User: The target is an exoribonuclease phosphorolytic domain-containing protein from Nematocida.

Target sequence: MGYFDCEYNALGMDKPGVLVTNEESKVLAMLNGPFEPSGSIINLYSGTVRATVLGSTETRTQYAAMQESIEMILSDIIYLRDYPRCVLDIKVYVISSGQNILPAIINAISVLLLNAGIQMKGILLSVSDHAAHATSGYVYADKKYQKVLQIGPQSQDNISELDDLLERMVYSLKEDYKKDWNISIHK

Starting minibinder: SDKEILMHVEMLMSYEDNKTIKEMEAKDPDSPDLIKYKRIITDPKLRKELVKRFRQYLKDNGVKDSDLAGNVDLDKVDELKKKFMKEVMAEH

The two are predicted to dock like this:
Amino acid sequence: MGYFDCEYNALGMDKPGVLVTNEESKVLAMLNGPFEPSGSIINLYSGTVRATVLGSTETRTQYAAMQESIEMILSDIIYLRDYPRCVLDIKVYVISSGQNILPAIINAISVLLLNAGIQMKGILLSVSDHAAHATSGYVYADKKYQKVLQIGPQSQDNISELDDLLERMVYSLKEDYKKDWNISIHK
Amino acid sequence: SDKEILMHVEMLMSYEDNKTIKEMEAKDPDSPDLIKYKRIITDPKLRKELVKRFRQYLKDNGVKDSDLAGNVDLDKVDELKKKFMKEVMAEH
């Protein structure tokens, strides 16, 4: 029974894109950038993260809140100083939503950034404790987990589930064996 | 909004185009049809028009705008995209 499945290079070799199935949810994630925007440079010394979660009209408010949180968290974990004057534009398209879409969105973004070789302090992971819950993602730095986003009732730390998810993500990347991928996991 | 729906359609089209290109490359990487397909989907002006046309094609075939997020039938979209591109290829 697949907990997490990923189709890498879902948009071809020239555009980082992944199709992720996480339990009953299916999302397509895409990275535009890093690129320097035409016109005014947003930040001379750092990159800027933009995230958009595309869904139905009924979910617009919920997804807008999620994407704001995701932008803030990713701005903290990506080595944005490696991307001066650039935008990292992430789009996530919700094809199918199971009972909790947050793990699918977060895990798709994480595997997207890993596959694209984006330098990060750690890996943002998300697991669901219950069918109606999502545990917040963690920054996996020096093998210590930090809870950074919580939706639903507070649950116990799911460190073993996060380790299993991380191993599955890394294993999936190695199945596409000839690609170099860079993960910078530092204190 | 119309802008959001067009982004949904464009992302679906990009996914389906990549699948089709991989299939065509596996059969014959030098196929004239493959070269033509790539030319069509990479032309910025034509791409913009095709996204709008495919949205309408989906509607005409029972896939409404509201069906393009949250519970999308990918098999149906794939089938319709293949039929749509046969028509587009015949035009060019």

All structures and binding effects here are computed, not measured.

The first trial is L to Y at position 74, in the binder's fourth helix, where leucine rests against target K26 and I95. Quick sanity check: gain, loss, or wash?

Advisor: A large predicted loss. Y74 still touches target I95 but leaves K26, and binder G70 loses its backbone hydrogen bond to I95. The bigger side chain may displace the neighbouring loop.

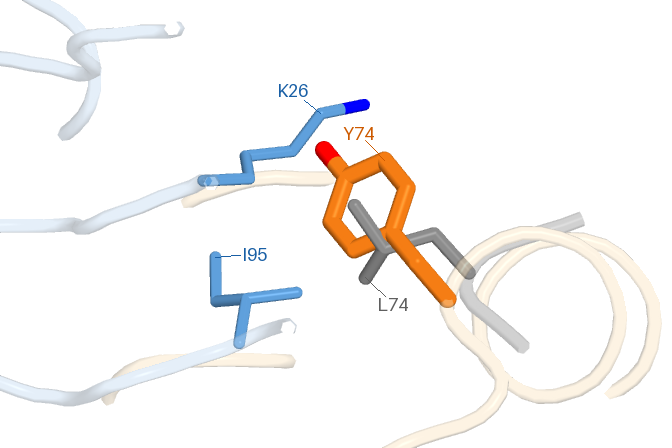
L to Y at position 74, with the old side chain gray, the new one orange, and target K26 and I95 blue. Throughout, dashed lines are the polar contacts of just the one model drawn; the text goes by what most predictions agree on, which may be fewer bonds.

User: L to F at position 74 replaces the same leucine beside target K26 and I95. Keep or toss, binding-wise?

Advisor: Toss; predicted binding worsens, though less than with tyrosine. F74 also touches only target I95, and the same G70 bond disappears. Phenylalanine has no hydroxyl, so the ring itself seems a poor fit.

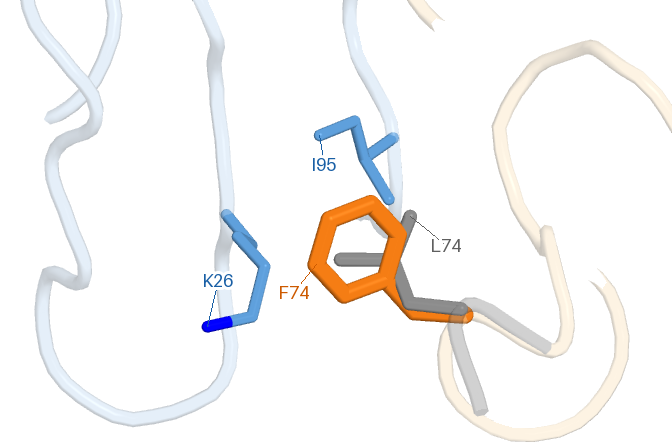
L to F at position 74, beside target K26 and I95.

User: Binder L12, in the first helix, leans on target Y93. Would you expect L to A at position 12 to destabilise the complex?

Advisor: Yes, the complex is likely destabilised. A12 hardly reaches Y93. Farther off, binder G70 loses its bonds to target V94 and I95, and binder L74 slips off I95. Leucine's bulk probably helps seat the whole binder.

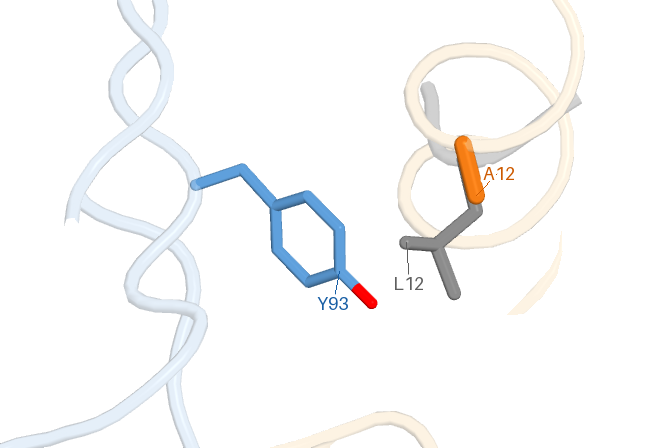
L to A at position 12, beside target Y93.

User: I only have budget for variants that improve binding. Does L to A at position 68 qualify? This loop leucine hydrogen-bonds to target Y93 through its backbone.

Advisor: It doesn't; predicted binding drops sharply. The backbone bond survives, but binder A69 leaves target G55 and S56, and binder M11 leaves target K91. The leucine side chain may support the loop's shape, though its target contacts alone don't explain the drop.

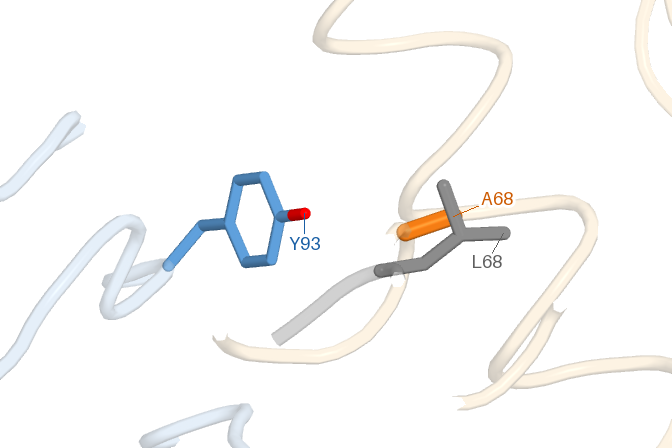
L to A at position 68, with target Y93.

User: L to D at position 74 puts an acid where leucine meets target K26 and I95. Gain, loss, or wash?

Advisor: A large loss is predicted, despite new salt bridges from D74 to target K26 and from binder K22 to target E7. Target I95 loses both its packing with position 74 and its bond to binder G70. Charge pairing apparently cannot replace leucine's hydrophobic fit.

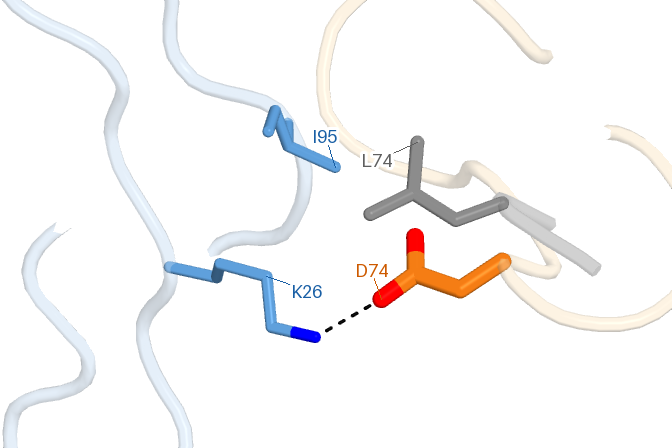
L to D at position 74, near target K26 and I95.

User: In the first helix, binder N18 hydrogen-bonds to the backbone of target N9, A10 and G12, and lies against A10 and L11. N to F at position 18: keep or toss?

Advisor: Toss; modelled binding is far worse. The variant cannot be placed reliably on the target, so its contacts are unknown. Plausibly, a bulky ring with no hydrogen-bonding groups cannot stand in for the small amide.

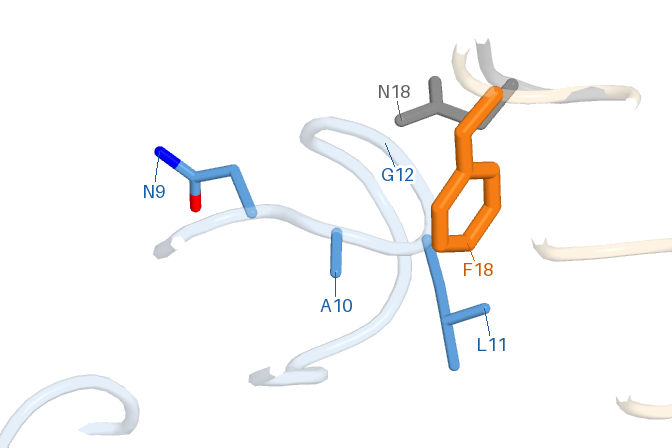
N to F at position 18, overlaid on the earlier design's pose, with target N9, A10, L11 and G12.

User: Binder V72, in the loop, pairs its backbone with target I95 and also nestles against it. Would V to L at position 72 destabilise the complex?

Advisor: No, stability likely stays about the same. L72 keeps both interactions, suggesting room for a slightly longer aliphatic side chain but no reward for it. The starting design remains the running best.

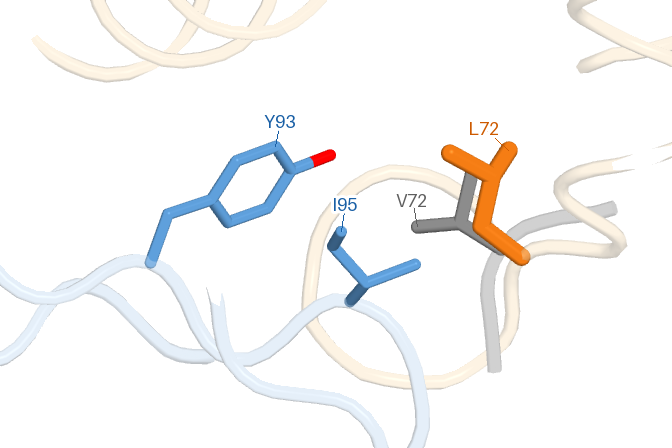
V to L at position 72, with target Y93 and I95.

User: Binder G70 makes backbone hydrogen bonds with target V94, I95 and S97. Does G to L at position 70 qualify for my budget?

Advisor: It doesn't; computed binding goes down. L70 loses those bonds and only grazes target S56, T59 and I95 through S97. Even binder N18 loses its bond to target G12. Glycine's small size and flexibility probably let the loop lie close to the target strand.

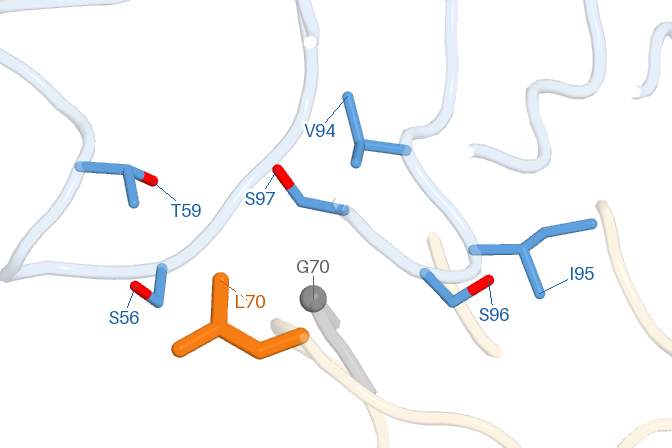
G to L at position 70, among target S56, T59, V94, I95, S96 and S97.

User: G to M at position 70 puts an unbranched side chain on that strand-bonded residue. Gain, loss, or wash?

Advisor: A predicted loss. M70 merely brushes the target, without glycine's bonds. Binder N71 also loses its backbone bond to target I95, and binder V72 its packing there. With both replacements faring worse, the likely trouble is having a sizeable side chain here at all.

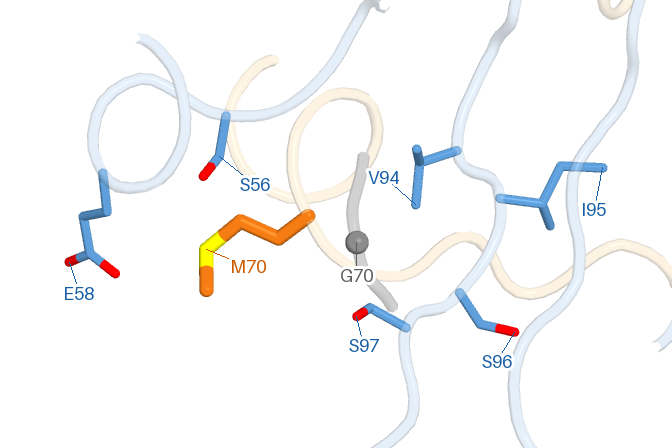
G to M at position 70, among target S56, E58, V94, I95, S96 and S97.

User: L to R at position 74 brings a positive charge to leucine's place against target K26 and I95. Keep or toss?

Advisor: Toss; expected binding is much worse. No dependable pose emerges, so there are no contacts to read. Repulsion from K26 could contribute, but the acid and both rings also fare poorly, which points to losing leucine's fit as the shared cause.

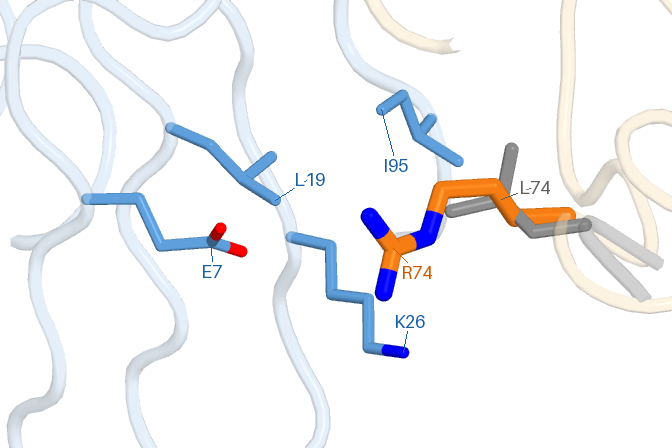
L to R at position 74, with target E7, L19, K26 and I95.

User: Binder N18 bonds to the target backbone at N9, A10 and G12. Would you expect N to D at position 18 to destabilise the complex?

Advisor: Yes, it is likely destabilised. D18 touches target A10 and G12 without hydrogen bonds, and binder M11 loses target M30 and K91. Aspartate matches asparagine's size but, like phenylalanine, lacks its NH2 group, so donating to backbone carbonyls probably matters here.

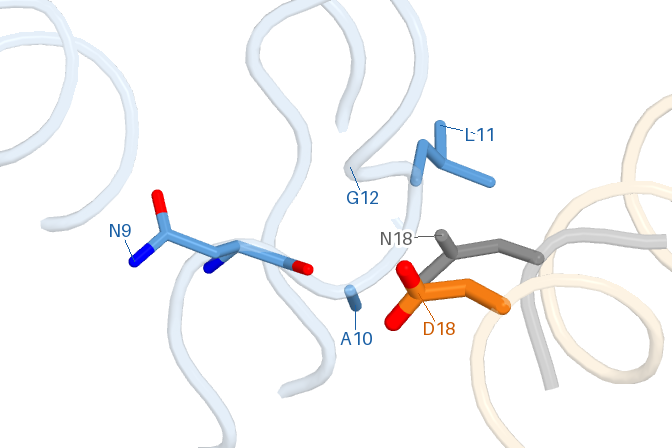
N to D at position 18, beside target N9, A10, L11 and G12.

User: Binder S14, in the first helix, only skims target L11. Does S to M at position 14 earn a place in my budget?

Advisor: It qualifies; predicted binding goes up. M14 settles against target L11, K15 and M30. Its long, flexible side chain appears to cover a largely nonpolar patch that serine is too short to use. This design becomes the running best.

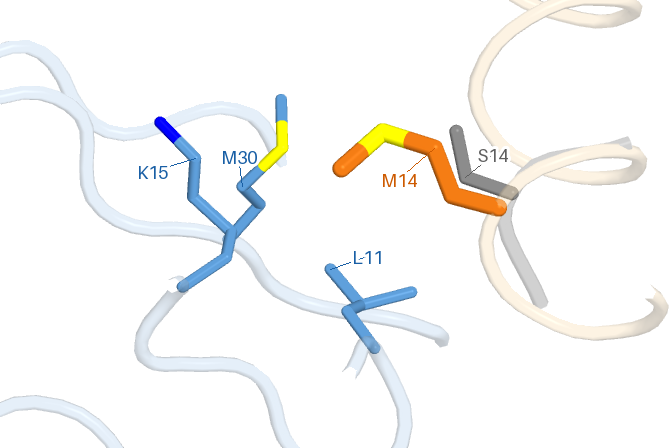
S to M at position 14, with target L11, K15 and M30.

User: With M14 in place, V to R at position 72 replaces the valine that touches and backbone-bonds to target I95. Gain, loss, or wash?

Advisor: A large computed loss. R72 gives up both I95 interactions and lies against target S96, while binder G70 loses its bond to target S97. A new contact between binder T42 and target M13 suggests a shifted pose. Since leucine is tolerated, arginine's charge or greater length probably unseats the loop.

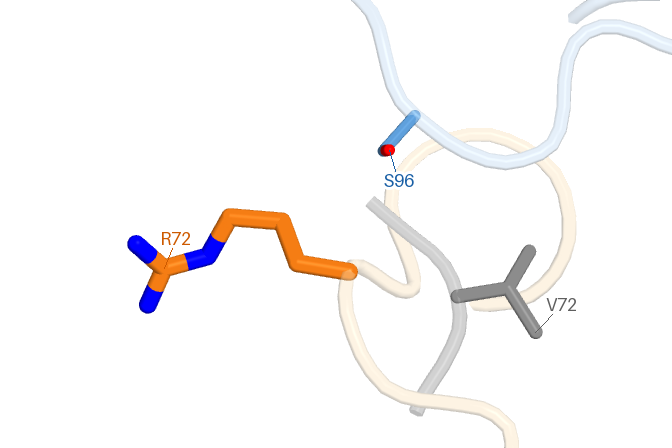
V to R at position 72, with the old binder overlaid on the new pose near target S96.

User: Binder Y15, in the first helix, hydrogen-bonds to target E7 and covers target A10, L19 and L28. Y to R at position 15: keep or toss?

Advisor: Toss; predicted binding falls steeply. R15 forms a salt bridge with E7 and still touches L19, but loses A10 and L28. Tyrosine likely suits this spot because its ring covers hydrophobic surface while its hydroxyl satisfies the acid.

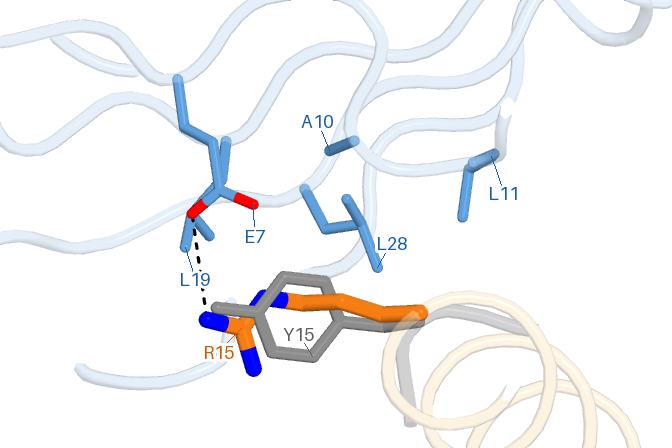
Y to R at position 15, among target E7, A10, L11, L19 and L28.

User: Binder H8, also in the first helix, sits against target L54 and Y93. Would H to M at position 8 destabilise the complex?

Advisor: No, the complex is likely stabilised, and the edit joins the running best. M8 keeps both partners, and binder E4 gains contact with target L54. Methionine may mould to these hydrophobic neighbours better than the rigid, polar histidine ring.

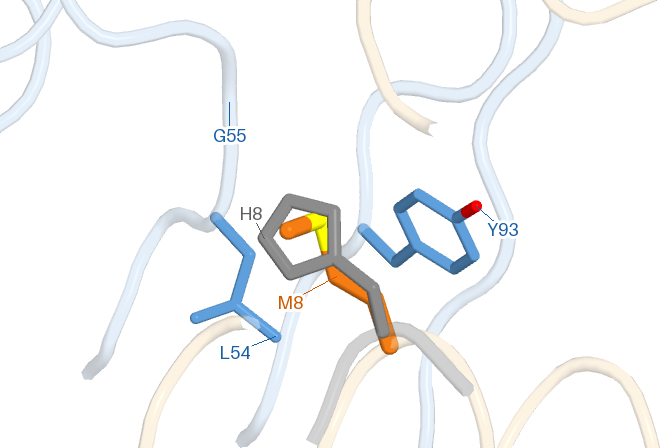
H to M at position 8, with target L54, G55 and Y93.

User: Which design is best overall?

Advisor: The one combining S to M at position 14 with H to M at position 8. It is predicted to bind far better than the start, with a confidently modelled interface.

Final sequence: SDKEILMMVEMLMMYEDNKTIKEMEAKDPDSPDLIKYKRIITDPKLRKELVKRFRQYLKDNGVKDSDLAGNVDLDKVDELKKKFMKEVMAEH

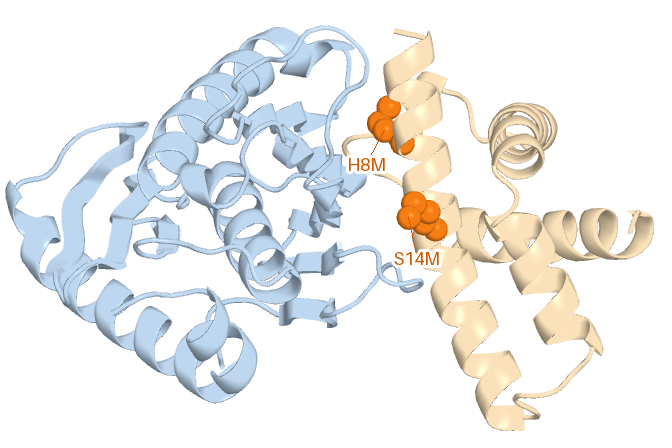
The final complex, with the target pale blue, the binder pale orange, and the changed side chains as orange spheres.

User: What does this target want from a binder?

Advisor: The predictions favor a helix laying hydrophobic side chains across the target's strands, plus a loop that hydrogen-bonds along one of them.

On the binder helix, they favor methionine at 8 against target L54 and Y93, leucine at 12 against Y93, and methionine at 14 against target L11, K15 and M30. Binder M7 and M11 share this face but are untested. Polar contacts look specific: tyrosine at 15 reaches target E7 while covering nearby leucines, and asparagine at 18 bonds to the target backbone.

In and beside the binder loop, they favor leucine at 68, glycine at 70, valine or leucine at 72, and leucine at 74, with the backbone of positions 70 to 72 paired around target I95.

They argue against alanine at 12 or 68, bulk at 70, aromatic rings at 18 or 74, and the charged residues tried at 15, 18, 72 and 74, even where a salt bridge forms.